# A helical minibinder against a Knr4/Smi1-like protein from Niastella

A tryptophan marked one end of the binding site on this Knr4/Smi1-like domain-containing protein from Niastella. From it ran a helical surface of nonpolar side chains, bordered by charged ones and ending in an acidic tail. All structures and effects on binding described here came from a prediction model, not from laboratory tests.

Target sequence: MNFLNESYLKFQFIYPPEYIRIVELGLVNIQPWEILVDDRVKLRYEGLKSRYPERKLIPFAQRRDCDDVACWDLNNEGKLIIIHDYASVGYELVKEYNTFWDWFRDAIDDMVNFINDDIE

Starting binder: MRRIRTLDDLEDQLEEFYEFLADRPDDELARALLRTAAKFLEHVERLRERLERYGRRGRRIVRRVRRLISRFEYAIYYFEHDDEFRRFRRRRR

Backbone model:
């Protein structure tokens, strides 16, 4: 699995060690969230850059059931934010998290609830 | 990994996972998973009630929860071994 690197980005970005840890442990398919790596993270990165040119975003996960993308906001000290991609400029911010673990707990809770919603 | 054949098997594995995570109070990943493991145990209690009432639908629920547990069993394995990252990466290529 390949992350965005300095050669591709043309600037240095250091992935948070917390994120590296969950990826290394294989906790990458936590539907409805999925971790973005390889060509998919590059595609999303370029798309976000084009659609929201006033932002500087590093995407790291996306929802499979909607257009929400989890990103680090480099214009705001790397704050973890959720962007509703393809929203009109200025209306894309969904949520902010104080820590990676706050987002991860919500993502795991969503996974549990996602299973319950499939129970008929 | 042990075969999960009954709700008792599922509950036993969830309790072991919960206790494993609880032994690591200073680990932020373990703390994040601990809350979710507790929610899974709550779901098992609800599943037991549904199986007594609805039969076949309970089996689908058990299958889905078992799949979710197997995702966390990977984390249990890596928490038990300090250098399991290298082993994990070799299996993932």

The binder's second helix lay along target residues W101 to N116, while its third reached from the tail to target L25 and L27. In each step, a script mutated the baseline, the best design up to that point.

## Step 1: L29S + R57K + R71W

Binder L29 rested on target R21, W101 and F104, R57 hydrogen-bonded to the backbone of target E120, and R71 grazed target L27, N29 and M111. The variant came out behind in the prediction, with no reliable pose. Shrinking leucine to a polar serine may have cost nonpolar contact.

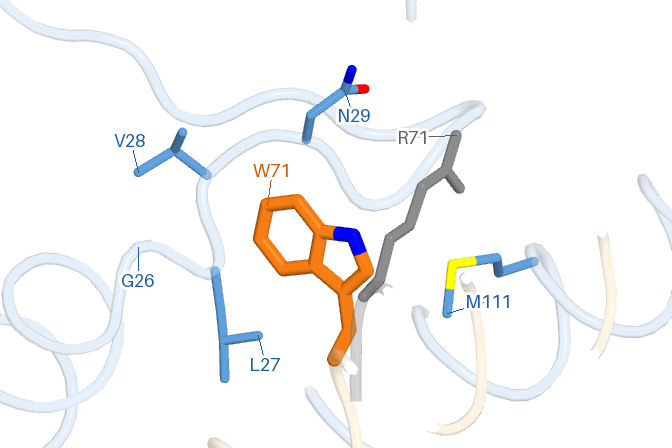
Binder R71W near target L27, N29 and M111, with the old side chain gray, the new one orange and target residues blue. Here and below, any dashes link polar atoms that lie close in one sampled model; a bond that most other predictions lack is treated as absent in the text.

## Step 2: R35Y + H43Y + I61K

Binder R35 formed a salt bridge with target D109 but lay close to the like-charged R105. H43 hydrogen-bonded to target N116, and I61 touched target I119. Predicted affinity rose sharply, and this variant became the baseline.

In a shifted pose, Y35 lay against target R105, I108 and D109, hydrogen-bonding to D109. Y43 kept the bond to target N116 and also covered V112 and I115, while K61 bonded to the backbone of I115 and N116. Tyrosine, with its broad ring and polar tip, plausibly suited these mixed surfaces, and Y35 removed a likely repulsion. The gain could not be divided among the mutations.

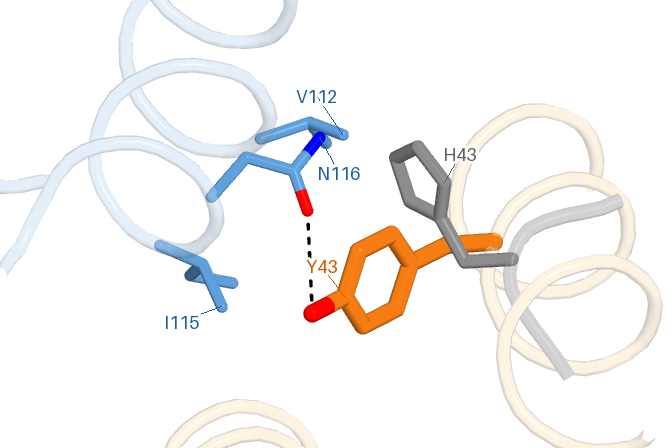
Binder H43Y beside target V112, I115 and N116.

## Step 3: E28D + Y78K

Binder E28 leaned on target W101, and Y78 now only brushed target L25. Predicted binding was stronger, and both mutations were carried forward. D28 still touched the tryptophan, whereas K78 settled against target L25 and hydrogen-bonded to the backbone of E24. Lysine's hydrocarbon stem and terminal amine may have suited that helix end, although its effect was not isolated.

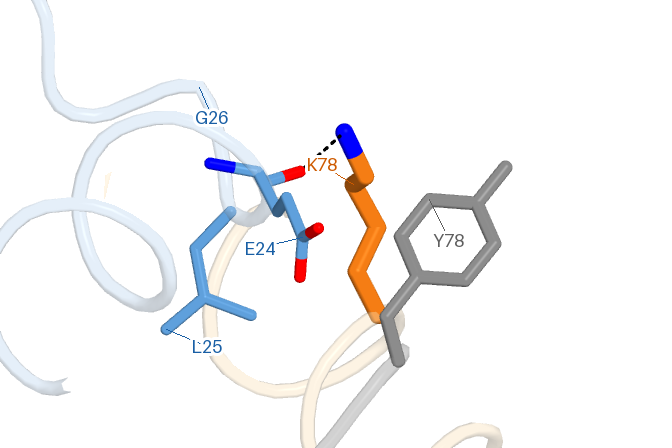
Binder Y78K beside target E24, L25 and G26.

## Step 4: L29W + R64H

Binder L29 sat among target R21, L25 and W101, and R64 skimmed target F114, I115 and D117. The pair was computed to be strongly unfavorable, so the baseline stood. W29 added contact with target I22, and H64 only grazed target N29. However, binder D27 lost its salt bridge to target R21, and A32 left target F104, suggesting that the bulky indole displaced its neighbors.

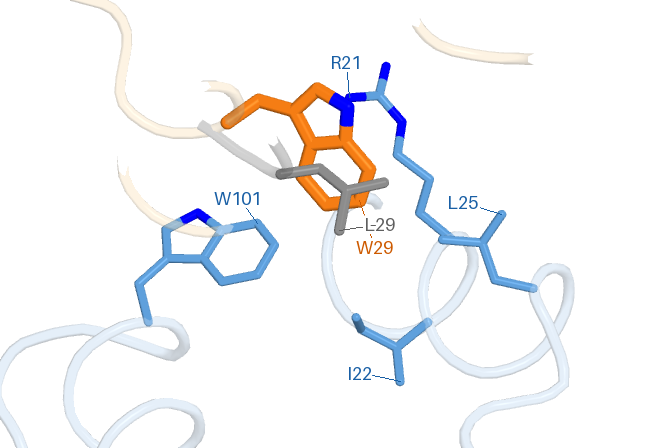
Binder L29W among target R21, I22, L25 and W101.

## Step 5: K39E + F79M

Binder K39 lay on target I108 and paired with D109, while F79 lightly touched target R21 and L25. Predicted affinity fell steeply. M79 remained as peripheral as the phenylalanine, but E39 placed a negative charge beside target D109. Turning an attraction into a repulsion was the likelier cause.

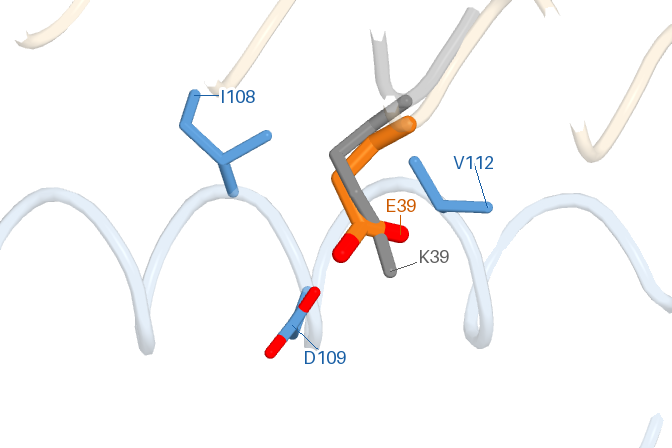
Binder K39E near target I108, D109 and V112.

## Step 6: D27Q + T36A

Binder D27 formed a salt bridge with target R21, and T36 rested on target I108. By the model, this variant was less likely to bind. A36 still reached I108, but Q27 found no lasting partner. The pose moved, taking binder L68 off target M111 and I115. Loss of the charge pair may have loosened the register.

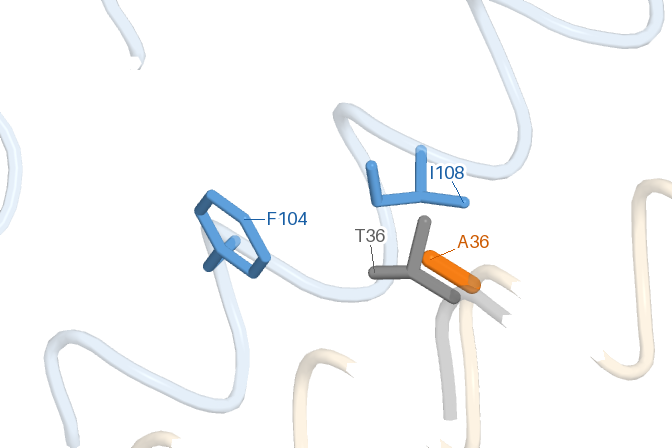
Binder T36A beside target F104 and I108.

## Step 7: D26E + A32G + A38N

Binder A32 nestled against target W101 and F104, whereas D26 and A38 had no stable target contact. Predicted binding was weaker. E26 and N38 stayed unengaged, G32 hardly reached the aromatic rings, and binder F40 left target V112. Glycine removed a methyl group from the interface and may also have destabilized the helix.

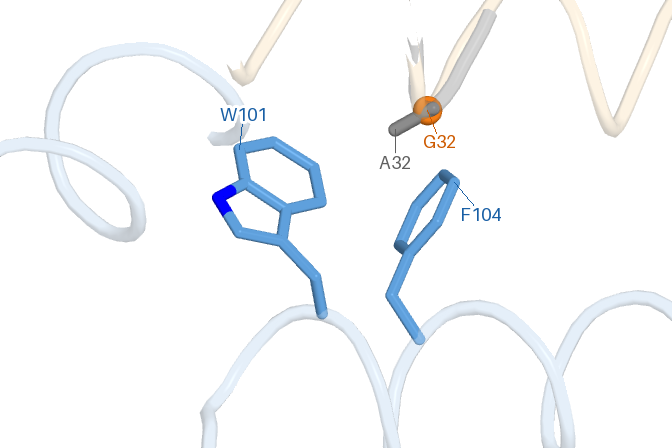
Binder A32G beside target W101 and F104.

## Step 8: A32Y + K78L + F79W

Binder A32 touched target W101 and F104, K78 engaged target E24 and L25, and F79 brushed target R21 and L25. This combination came out far behind in the prediction, and the model could not place it with confidence. Tyrosine may have overfilled the alanine's space, and leucine could not supply the lysine's hydrogen bond.

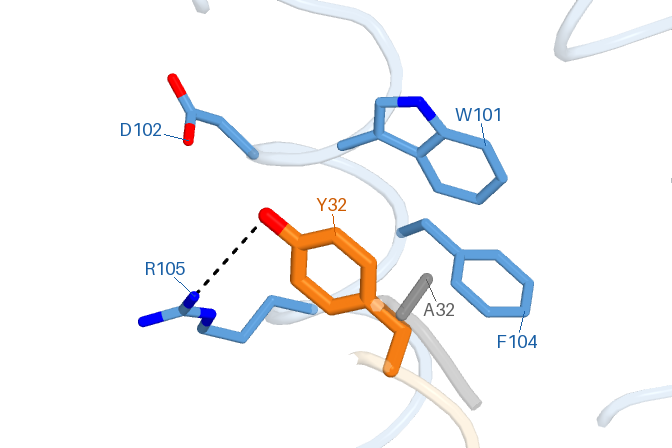
Binder A32Y near target W101, D102, F104 and R105.

## Step 9: Y35K + R60H + V65F

Binder Y35 spanned target R105, I108 and D109, V65 touched target I115, and R60 had no regular partner. Predicted affinity dropped greatly. No dependable pose emerged, so explanations were tentative. Lysine would have restored positive charge near target R105, as in the starting design, and phenylalanine may have crowded I115.

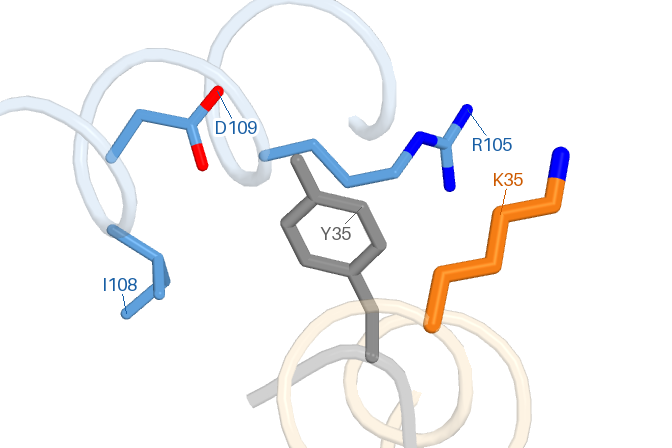
Binder Y35K near target R105, I108 and D109, with the variant laid onto the earlier design's pose.

## Step 10: D27E + R64V

Binder D27 paired with target R21, while R64 made only glancing contact with target F114, I115 and D117. The change was computed to be unfavorable. Neither new residue held on to the target, and the pose shifted away from target M111, I115 and L27. Glutamate kept the charge but not the salt bridge, hinting that side-chain length mattered too.

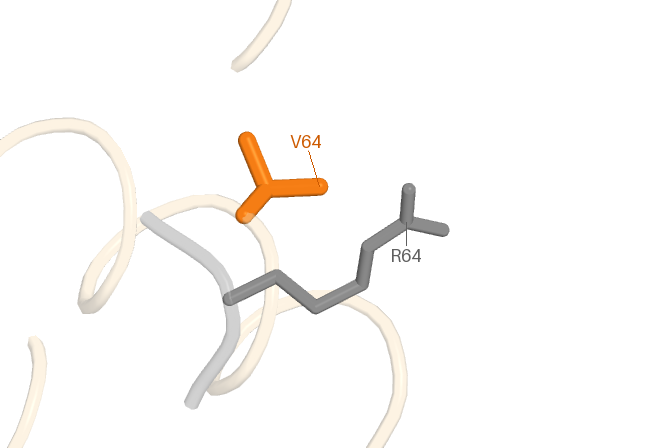
Binder R64V, with the old binder laid onto the new pose and no target residue close enough to be drawn.

## Step 11: A32V + Y43H

Binder A32 lay against target W101 and F104, and Y43 covered target V112, I115 and N116. Predicted binding was much weaker. V32 retained the aromatic contacts, and H43 still hydrogen-bonded to N116, but it no longer covered V112 or I115. Binder K39 also slipped off target I108. This suggested that the tyrosine's nonpolar coverage mattered, though valine's branching could also have been costly.

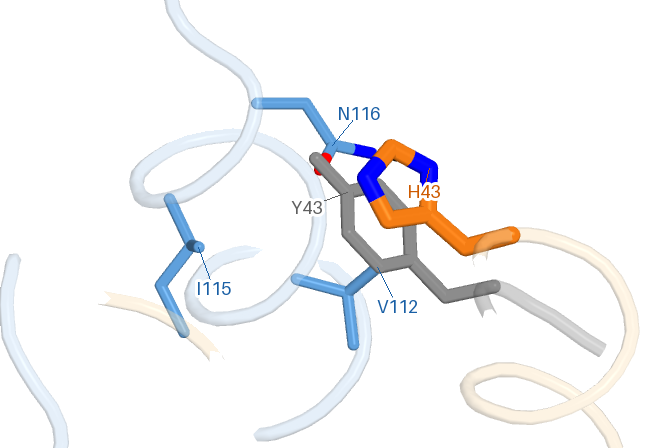
Binder Y43H beside target V112, I115 and N116.

## Step 12: L29R + R64E

Binder L29 contacted target R21, L25 and W101, and R64 lay loosely by target F114, I115 and D117. The model judged the variant far less likely to bind and gave no trustworthy pose. Both mutations may have brought like charges together, R29 near target R21 and E64 near the acidic tail.

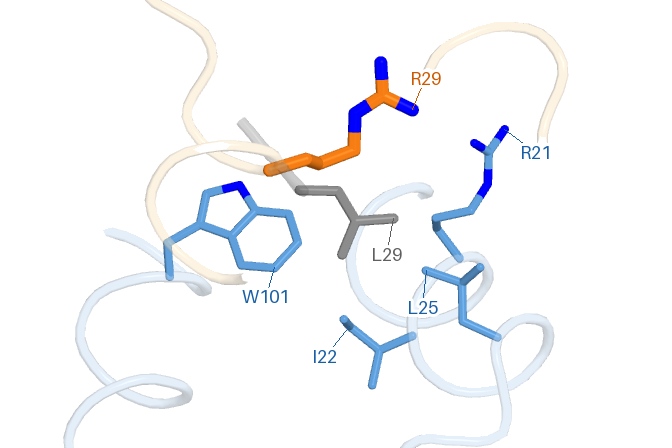
Binder L29R near target R21, I22, L25 and W101.

## Step 13: R31D + L68A

Binder R31 made no persistent target contact, while L68 pressed on target M111 and I115. Predicted affinity rose substantially, making this the new baseline. D31 remained unengaged, A68 only grazed I115, and binder F40 lost contact with target V112. These contacts did not explain the gain. A smaller residue at 68 may have let the helices settle, or the charge reversal at 31 may have acted indirectly.

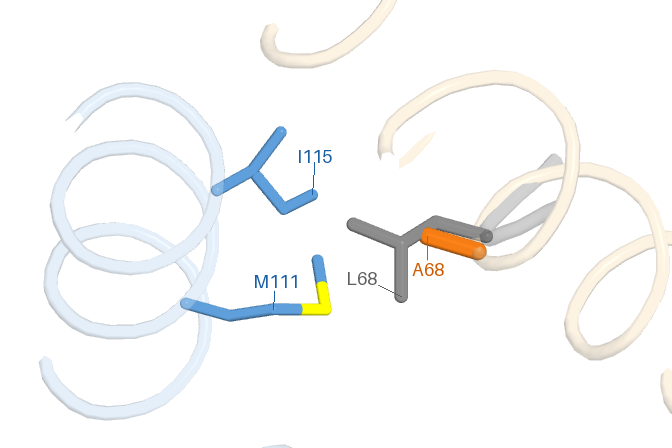
Binder L68A beside target M111 and I115.

## Step 14: L29E + F88Y

Binder L29 touched target R21, L25 and W101, and F88 had no steady partner. The pair proved strongly unfavorable in the computation. Y88 stayed free. E29 formed a salt bridge with target R21 but left L25, and binder D27 lost its own bridge to R21. Binder R60 also parted from target D118. The new charge pair apparently just replaced an existing one, at the cost of nonpolar contact.

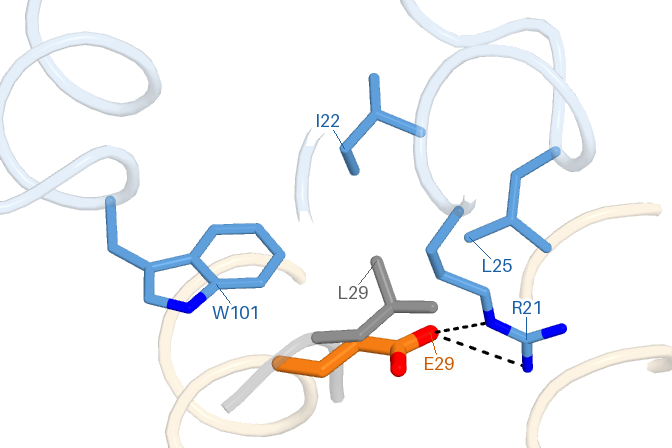
Binder L29E among target R21, I22, L25 and W101.

## Step 15: L29E + A32G + F40L

Binder L29 and A32 flanked target W101, also reaching L25 and F104 respectively, and F40 rested on target M111. Predicted affinity fell markedly. E29 again paired with target R21, as did binder D82, while D27 lost that partner. G32 and L40 scarcely met the target. The added salt bridges seemingly could not offset the thinner nonpolar packing.

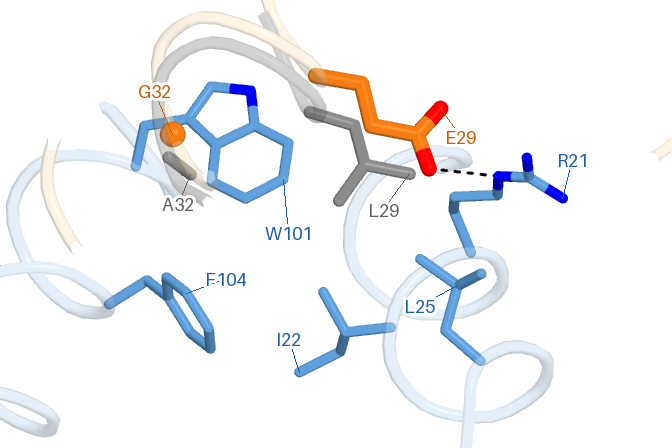
Binder L29E + A32G near target R21, I22, L25, W101 and F104.

## Step 16: L29I + F40Y + R57T

Binder L29 met target R21, L25 and W101, F40 touched target M111, and R57 lay along target I119, bonding to its backbone. The variant finished well behind in the prediction. Y40 kept its contact, but I29 lost target L25 and T57 let go of the tail. The binder D27 salt bridge and the Y43 hydrogen bond also disappeared. Isoleucine's different branching and threonine's short reach could each have contributed.

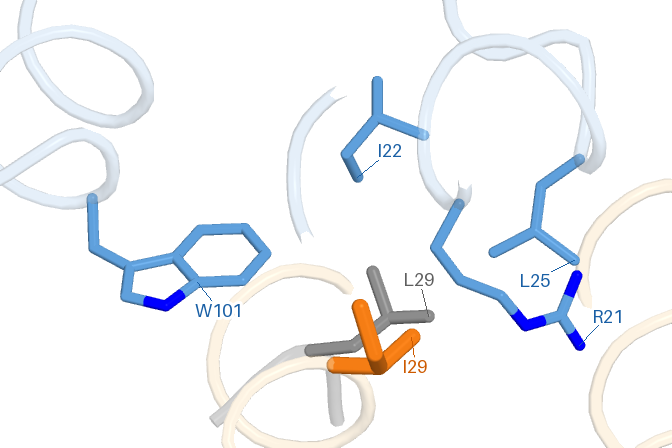
Binder L29I among target R21, I22, L25 and W101.

## Step 17: D27S + D82P

Binder D27 was paired with target R21, while D82 had no consistent target contact. Predicted binding weakened. Neither new residue engaged the target, and binder F79 left target L25. Serine could not form the salt bridge, and proline may have distorted the third helix.

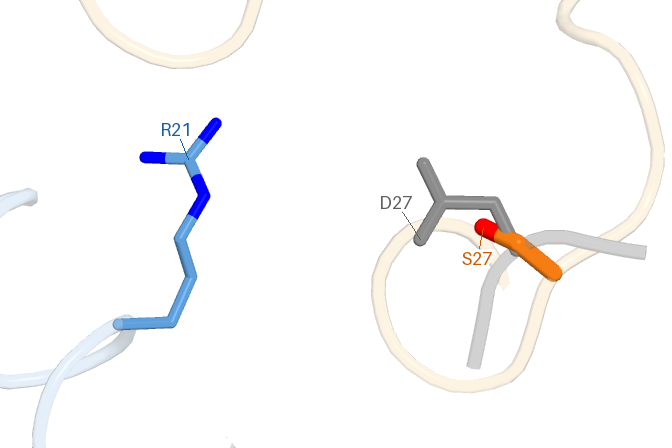
Binder D27S near target R21.

## Step 18: T36I + A38N

Binder T36 sat on target I108, and A38 had no lasting contact. The model rated this variant less likely to bind. I36 reached target F104 as well as I108, while N38 remained free. The contacts offered no clear explanation, though asparagine favors helices less than alanine does.

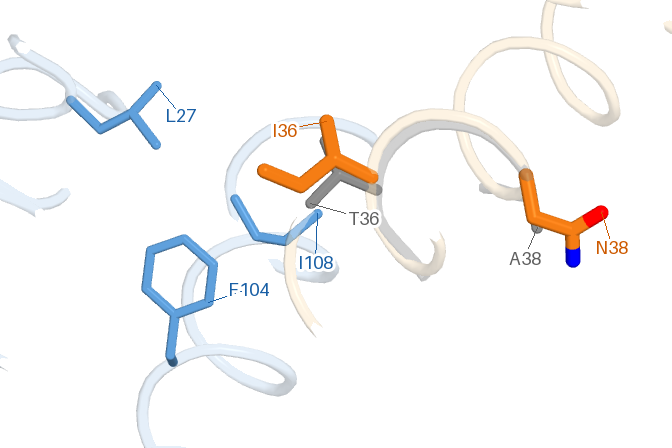
Binder T36I + A38N with target L27, F104 and I108.

## The final design

The best design was the baseline from step 13, carrying E28D + R31D + R35Y + H43Y + I61K + L68A + Y78K. Its interface was modelled with confidence, and its predicted binding was far stronger than that of the start.

Final binder: MRRIRTLDDLEDQLEEFYEFLADRPDDDLADALLYTAAKFLEYVERLRERLERYGRRGRRKVRRVRRAISRFEYAIYKFEHDDEFRRFRRRRR

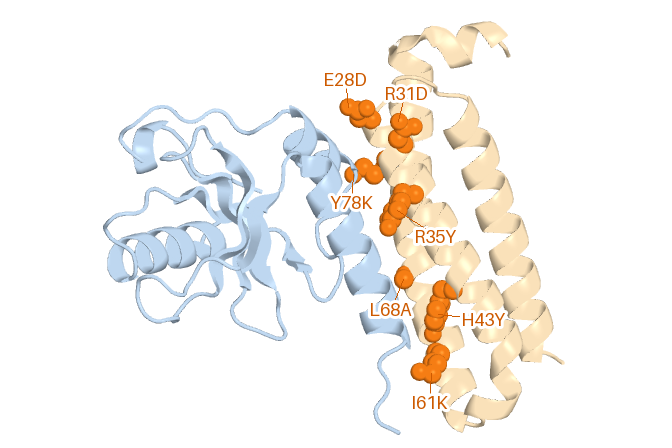
The final complex, with the target pale blue, the binder pale orange and side chains that differ from the start as orange spheres.

## What this target wants from a binder

Because mutations always came in groups, each preference was an inference. Around target W101, the predictions favored a close nonpolar fit: leucine at binder 29, reaching target L25, and alanine at 32, against target F104. Along the same helix, they favored tyrosines at binder 35 and 43, which combined packing with hydrogen bonds to target D109 and N116. Between them, binder T36 and F40 rested on target I108 and M111.

At the edges, the predictions favored complementary charge and long polar side chains. Binder D27 paired with target R21, and K39 with target D109. Binder R60, K61 and R64 all formed salt bridges to target D118 in the final model, while R57 and K78 bonded to the backbone of target I119 and E24.

The predictions argued against replacing binder L29, A32 or D27, even with close relatives, and against like charges beside target R105 or D109. Extra bulk was no dependable route to higher predicted affinity: variants with W29 or I36 touched more at those positions yet fell behind, whereas the best design carried only an alanine at binder 68.